# Mutating a nanobody against a Dyella lysozyme inhibitor domain

The binder covered a surface of β-strands and neighbouring loops on a C-type lysozyme inhibitor domain-containing protein from Dyella. Aromatic and aliphatic side chains formed a nonpolar patch there, with an aspartate on one side and a lysine and an arginine on the other.

Target sequence: MRPCLRPLLRIAVFGLTALPPAAALAETQYLQPIPVDGSSARDYQCQGGKSLQVSYFNQRDGQSFAILTVGNKRLLFVDTVAASGVKYMAGRYTWWTKGERGDLYDALAGPNAAPMLSACMARATK

Starting nanobody (VHH): QVQLQESGGGLVQPGGSLRLSCAASGDTSDILVMGWYRQSPGKQRELVATILITGNIIHVYSVKGRFTISRENAKNAWYLQMNSLKPEDTGVYYCHAISETTPDSWGQGTQVTVSS

The predicted pose of the binder on its target:
């Protein structure tokens, strides 16, 4: 078989490498890794029209933290090992994130209770 | 409500050092996080370093190894030791506190200028 019989069609596909705001789109979409050490804030939209902002504090070689409001107080949550996602714990409360989703649990409500805040989806970073 | 007052800014040559101080007053008993932010000309305010009530310390990548945040509980004060200063460190530096029950507190800012 002769590769040269098909290169023009494949090159035409590569001609589309200039499609978009070519260099800009390719380079700008390949962002540098965000440093592990630092802070960020995420806004979440939760089930029932509720919203939540979480401030995260991350460390490369240590614990990570989350600050969010429960009731009328902001609490400092500390991350812990989880089978999936990241669990942040503050006393009886657990903020459990998996990808862009988070749910807030209260251990006093029992193991089968619905989350206090459910199906919170993170909005795009500003 | 916590009130924060920065001091220690000034003009310094590249490679020099400065120590910023943040004095907190008012009800400081519920502070969870103390941070230093900066605003460079033409940019948004950004985190520089933070210390949590747990004692854990986080520095952003651009200042890691050059800046050190520390806390002096007896004086309700936090410090930012800035070494190996570069022109891009120029800006207004603000101390910041996150509290359990009250809105975030900000200082008025202190100017840091790194220039020959």
């Amino acid at each position: 078989m002769r590769p040269c019989l098909r290169p023009l069609l494949r090159i035409a596909v590569f001609g589309l490498t200039a499609l978009p705001p070519a260099a800009a789109l390719a380079e700008t979409q390949y962002l540098q890794p965000i440093p592990v050490d630092g802070s960020s804030a995420r806004d979440y939209q939760c089930q029932g029209g509720k919203s939540l902002q979480v401030s995260y504090f991350n460390q490369r070689d240590g614990q990570s933290f989350a600050i969010l409001t429960v009731g009328n107080k902001r609490l400092l949550f500390v991350d812990t090992v989880a089978a999936s996602g990241v669990k942040y714990m503050a006393g009886r409360y657990t903020w459990w994130t998996k990808g862009e989703r988070g749910d807030l649990y209260d251990a006093l409500a029992g193991p089968n209770a619905a989350p206090m805040l459910s199906a919170c989806m993170a909005r795009a970073t500003k | 409500q916590v009130q924060l007052q920065e001091s220690g800014g000034g003009l310094v040559q590249p490679g020099g050092s400065l120590r910023l101080s943040c004095a907190a007053s008012g009800d400081t008993s519920d502070i969870l996080v103390m941070g230093w932010y900066r605003q460079s000309p033409g940019k948004q305010r950004e985190l520089v370093a933070t210390i949590l009530i747990t004692g854990n310390i986080i520095h952003v990548y651009s200042v890691k190894g050059r800046f050190t945040i520390s806390r002096e509980n007896a004086k309700n004060a936090w410090y930012l030791q800035m070494n190996s200063l570069k022109p891009e460190d120029t800006g207004v530096y603000y101390c910041h506190a996150i509290s359990e029950t009250t809105p975030d507190s900000w200082g008025q800012g202190t100017q840091v200028t790194v220039s020959s």

Residues are numbered sequentially, not by an antibody scheme. All structures and outcomes were computed, with binding judged from predicted interfaces rather than measured. Each round was built on, and compared with, the best design so far, called the current lead.

## Round 1: L52Y

L52Y was predicted to be severely damaging, and the starting design remained the current lead. In CDR2, Leu52 had rested against the target's Phe57, Phe65 and Leu76. The variant could not be placed reliably; tyrosine's hydroxyl may have been hard to accommodate among these nonpolar side chains.

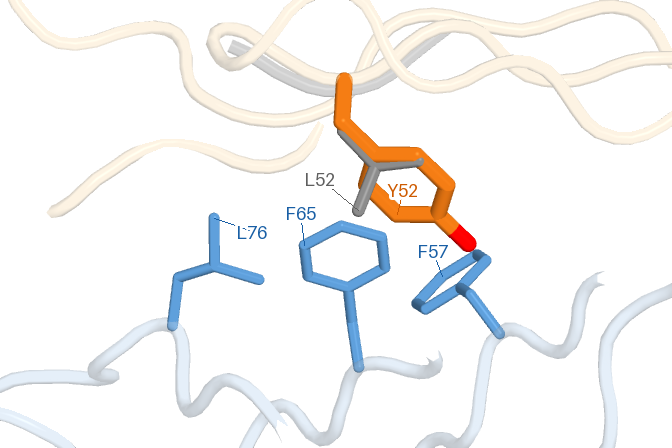
L52Y overlaid on the earlier pose beside target Phe57, Phe65 and Leu76, with the old side chain gray, the new one orange and target residues blue. Here and below, any dashes link polar atoms that lie close in one sampled model; the discussion ignores those that don't recur across predictions.

## Round 2: N56M/I58W

N56M/I58W, both in CDR2, scored level with the current lead and was not kept. Residue 56 traded the target's Phe65 for Gln63. Trp58 retained Ile58's contact with target Gln59 but left Asp37 and Phe57 for Gly38 and Asn58, hydrogen bonding to the Asn58 backbone. Nearby binder contacts shifted too, so gains and losses may have cancelled.

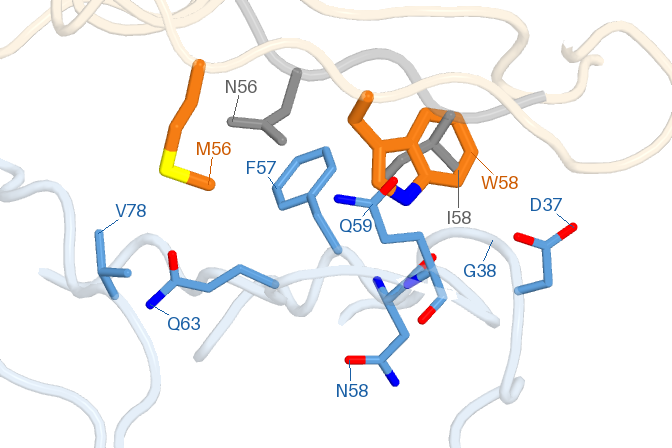
N56M/I58W with target Asp37, Gly38, Phe57, Asn58, Gln59 and Gln63.

## Round 3: T54V/I98L

T54V/I98L underperformed badly in silico and was dropped. Thr54 in CDR2 had only grazed the target's Phe65 and Leu76, whereas Ile98 in CDR3 lay against its Phe57 and Ile67. No dependable binding mode emerged. Leucine's different branching might have spoiled that fit, but either mutation could have been responsible.

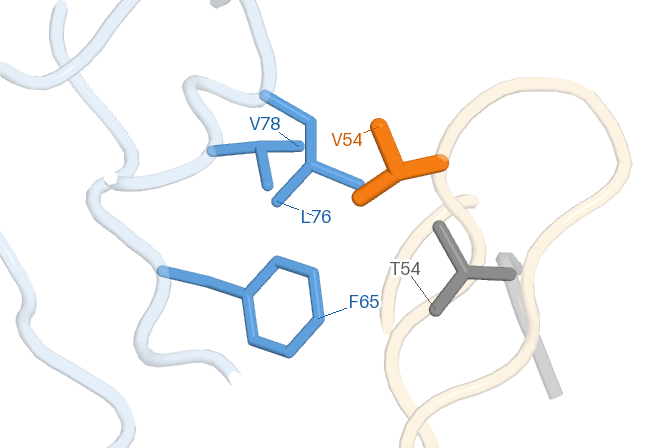
T54V overlaid on the earlier pose, near target Phe65, Leu76 and Val78.

## Round 4: H59Y

H59Y was predicted to be helpful and became the current lead. This CDR2 position only brushed the target's Asp37, as histidine or as tyrosine, so its own contacts did not explain the gain. Elsewhere, the binder's Leu32 picked up a contact with target Leu75.

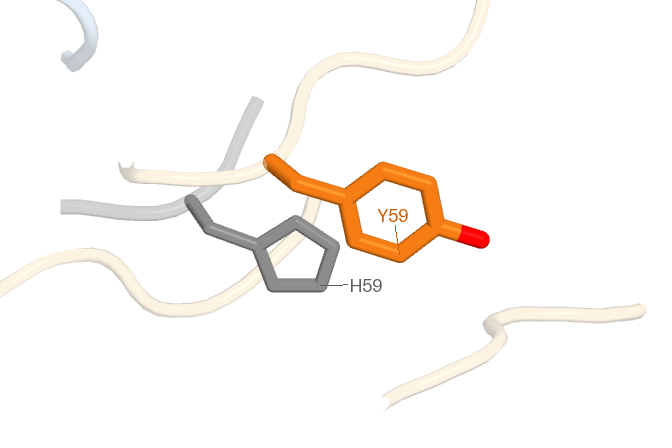
H59Y, with no target residue close enough to be drawn.

## Round 5: T50Y/S99H

With T50Y/S99H, the nanobody was far less likely to bind, by the model, and the pair was discarded. Thr50 in CDR2 had lightly touched the target's Phe57, and Ser99 in CDR3 had made a backbone hydrogen bond to its Arg74. The variant's placement was uncertain. Either larger ring may have crowded the interface.

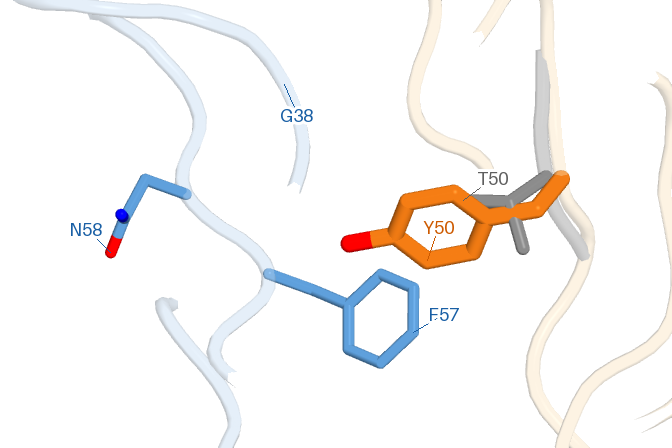
T50Y overlaid on the earlier pose, near target Gly38, Phe57 and Asn58.

## Round 6: L52F/S99D

L52F/S99D outperformed the current lead in silico and replaced it. In that lead, Leu52 had reached the target's Phe65 and Leu76; Phe52 also reached Phe57. A ring without tyrosine's hydroxyl plausibly suited this nonpolar patch. Asp99 added negative charge near target Arg74 but lost the backbone hydrogen bond and made only glancing contact.

The binder's Val60 and Tyr61 also engaged target Asp37, and its Glu100 formed a salt bridge with Lys73 as Thr101 lost contact with that lysine. Neither mutation could be credited alone.

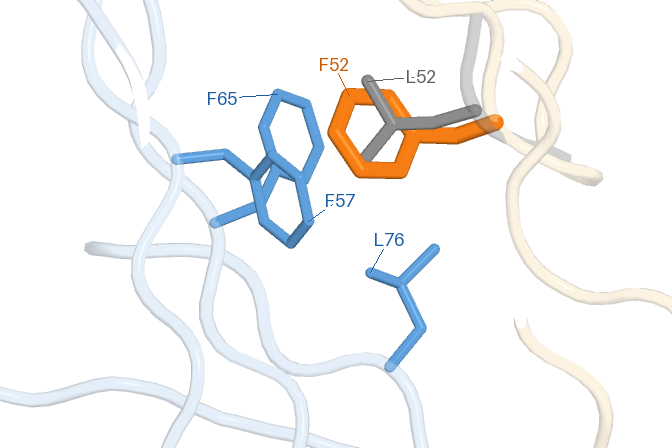
L52F with target Phe57, Phe65 and Leu76.

## Round 7: I58Y

I58Y scored far below the current lead and was rejected. Ile58 had nestled against the target's Phe57, Gln59 and Phe65, and the variant had no credible docked arrangement. Size alone seemed a poor explanation, since tryptophan had been tolerated alongside N56M in an earlier background. Tyrosine may have disturbed the packing without forming compensating contacts.

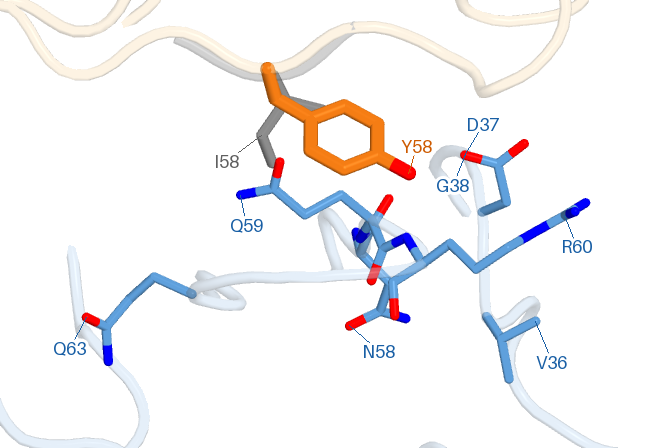
I58Y overlaid on the earlier pose, near target Asp37, Gly38, Asn58, Gln59 and Arg60.

## Round 8: Y59H/E100A

Y59H/E100A was predicted to be advantageous and was carried forward as the current lead. Residue 59 returned to histidine, still at the fringe of the target's Asp37. In CDR3, Ala100 gave up the glutamate's salt bridge with target Lys73 but preserved the backbone-to-backbone hydrogen bond with Arg74, and Thr101 regained its contact with Lys73.

The salt bridge therefore appeared dispensable, perhaps because exposed charge pairs compete with water. Neither mutation was tested alone on this background.

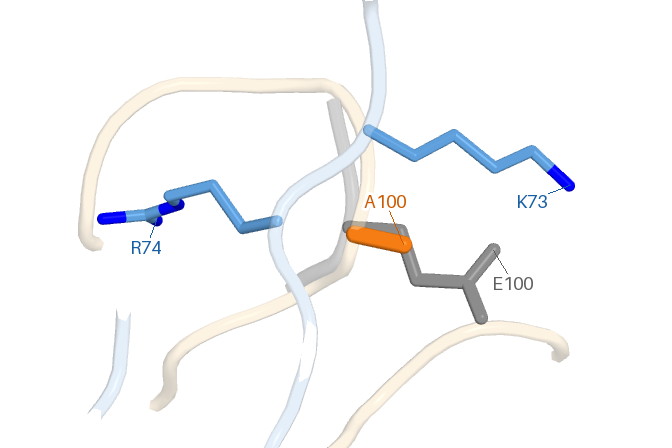
E100A with target Lys73 and Arg74.

## Round 9: L32Y/F52L

The model rated L32Y/F52L much less likely to bind, so the current lead stood. Leu32 in CDR1 had leaned on the target's Arg74 and Leu75, and Phe52 on its Phe57, Phe65 and Leu76. The complex could not be modelled convincingly. Leucine had served at position 52 before, which cast more suspicion on the bulkier Tyr32 without proving it responsible.

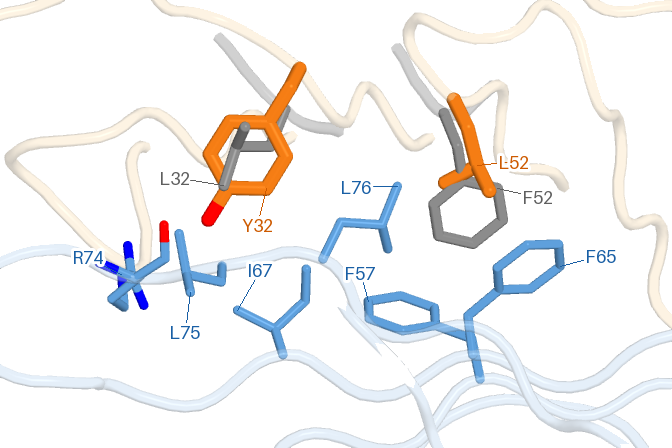
L32Y/F52L overlaid on the earlier pose, with target Phe57, Phe65, Arg74, Leu75 and Leu76.

## Round 10: L32P/I58S

L32P/I58S was predicted to be very harmful, and it was set aside. No reliable pose remained to inspect. Proline could have distorted CDR1 where Leu32 met the target's Arg74 and Leu75, while serine offered little of the nonpolar surface that Ile58 had presented to Phe57, Gln59 and Phe65.

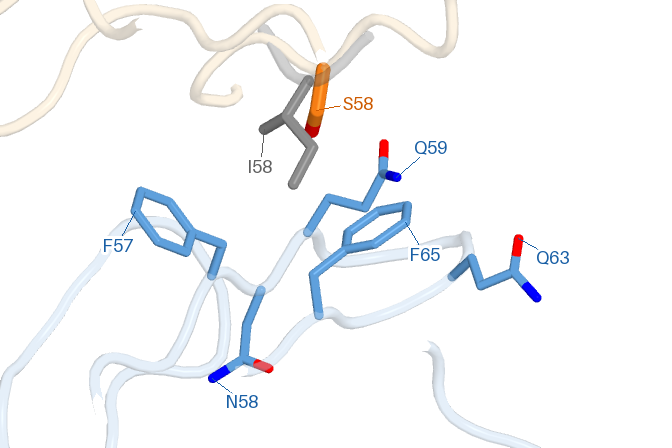
I58S overlaid on the earlier pose, near target Phe57, Gln59 and Phe65.

## Round 11: T101L

T101L was predicted to be harmless, but brought no gain and was not adopted. Threonine and leucine at this CDR3 position both lay against the target's Lys73. Either could presumably meet the lysine's aliphatic stem, with no need for a hydroxyl.

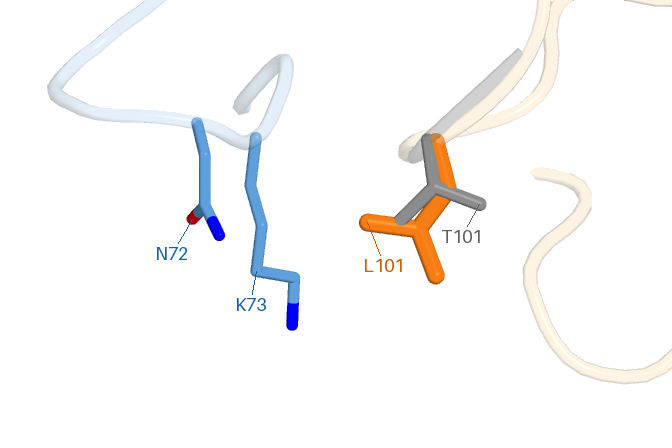
T101L with target Asn72 and Lys73.

## Round 12: L32F/V33A

L32F/V33A, both in CDR1, fell far below the current lead in silico and was abandoned. Leu32 had contacted the target's Arg74 and Leu75, and Val33 its Phe57 and Ile67. With the variant's position unresolved, crowding by phenylalanine and a gap left by alanine were both possible causes.

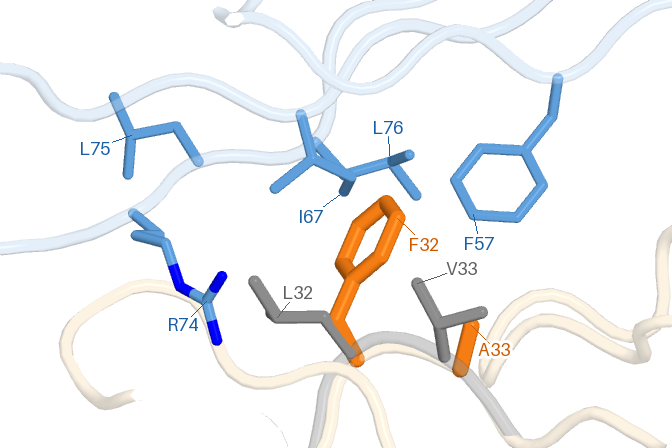
L32F/V33A overlaid on the earlier pose, with target Phe57, Ile67, Arg74 and Leu75.

## Round 13: L32F/I58L

L32F/I58L also scored far lower, leaving the current lead in place. The variant lacked a trustworthy pose. Both positions stayed hydrophobic, which suggested that shape mattered, whether at residue 32 against the target's Arg74 and Leu75 or at residue 58 against its Phe57, Gln59 and Phe65. Phe32 was shared with the previous round but was never isolated.

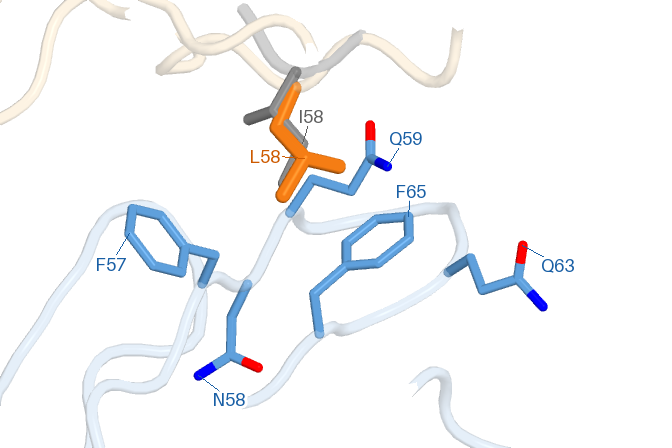
I58L overlaid on the earlier pose, near target Phe57, Gln59 and Phe65.

## Round 14: T28I

T28I was tolerated by the model, with essentially no change, and was not retained. Neither threonine nor isoleucine at this CDR1 position made lasting contact with the target, so the added hydrophobic surface probably had nothing to meet.

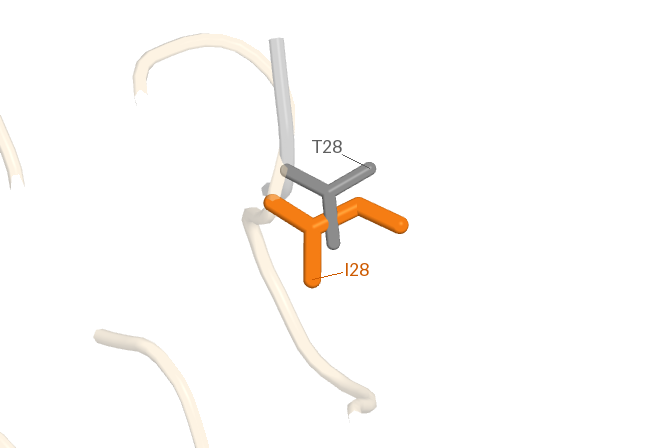
T28I, with no target residue near enough to be drawn.

## Round 15: I53D

I53D was predicted to be highly damaging and was rejected. Ile53 in CDR2 had only skimmed the target's Leu76, so that contact hardly explained why the variant could no longer be docked with confidence. A charge beside the nonpolar patch, or a change in the loop's shape, may have been the cause.

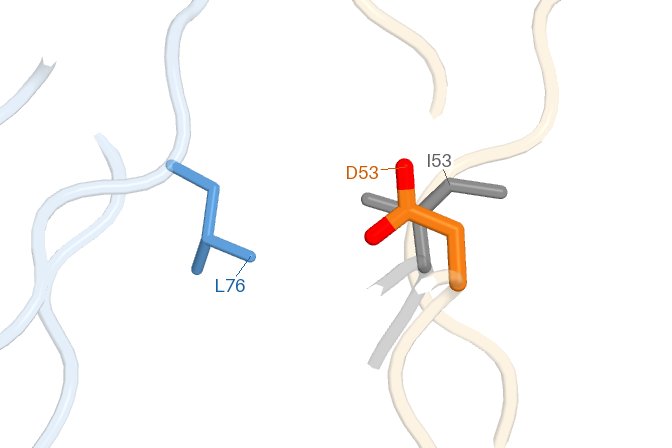
I53D overlaid on the earlier pose, near target Leu76.

## Round 16: I58T/D104P

I58T/D104P underperformed by a wide margin in silico and was not kept. Threonine shortened and polarized the side chain facing the target's Phe57, Gln59 and Phe65. In CDR3, proline removed the carboxylate with which Asp104 had formed a salt bridge to target Arg74. Either could explain the absence of a well-defined complex.

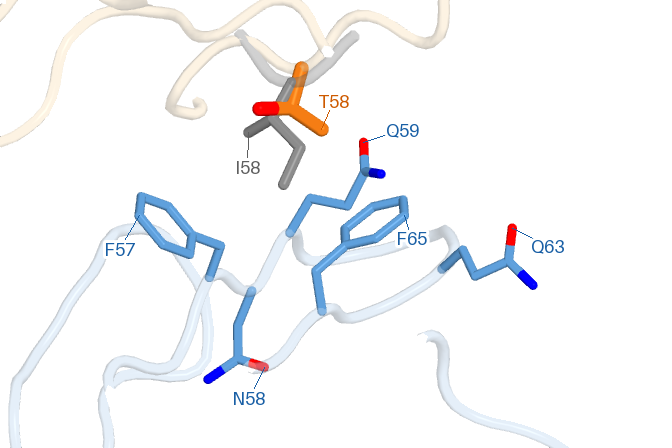
I58T overlaid on the earlier pose, near target Phe57, Gln59 and Phe65.

## Round 17: V33Y/I58D

V33Y/I58D was far less likely to bind, by the model, and the current lead was unchanged. The prediction settled on no reliable orientation. Tyrosine may have overfilled Val33's place against the target's Phe57 and Ile67, and aspartate would have put a charge where Ile58 had met Phe57, Gln59 and Phe65.

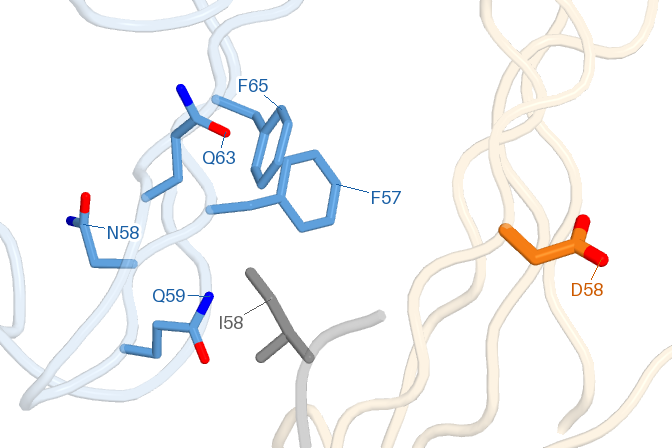
I58D overlaid on the earlier pose, near target Phe57, Gln59 and Phe65.

## The final design and what the target wants

The best design came from round 8 and differed from the start by L52F/S99D/E100A. It scored far above the starting nanobody, with a confidently predicted interface.

Final nanobody: QVQLQESGGGLVQPGGSLRLSCAASGDTSDILVMGWYRQSPGKQRELVATIFITGNIIHVYSVKGRFTISRENAKNAWYLQMNSLKPEDTGVYYCHAIDATTPDSWGQGTQVTVSS

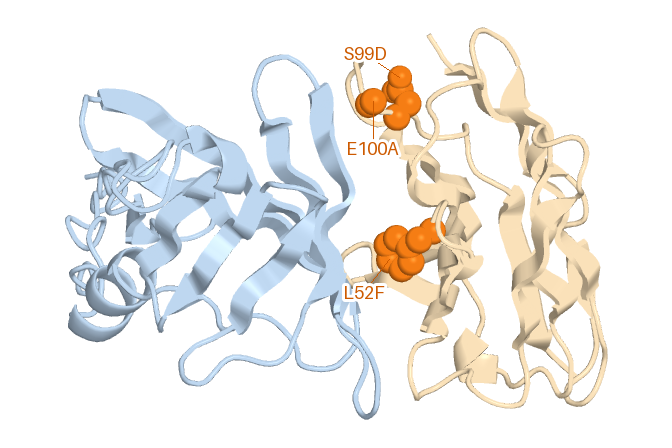
The whole final complex, with the target pale blue, the binder pale orange and side chains that differ from the start shown as orange spheres.

The predictions favored closely fitted nonpolar side chains over the target's Phe57, Phe65, Ile67 and Leu76, supplied by the binder's Val33, Phe52, Ile58 and Ile98, with Leu32 against target Arg74 and Leu75. Arg74 anchored CDR3 through hydrogen bonds from the backbones of Asp99, Ala100 and Thr102 and a salt bridge with Asp104. Target Lys73 needed no acidic partner at binder position 100 and accepted threonine or leucine at 101. In the framework, Tyr37 hydrogen bonded to target Ser39, Leu47 covered Gly38 and Ser39, and Val60 and Tyr61 met Asp37.

The clearest changes to avoid, by the model, were tyrosine at binder positions 52 or 58 and aspartate at 53, each very damaging alone. The predictions also favored leaving Leu32, Val33, Thr50, Thr54, Ile98 and Asp104 in place, though these were only mutated in pairs. Position 28 tolerated isoleucine, and position 59 showed no consistent preference between histidine and tyrosine.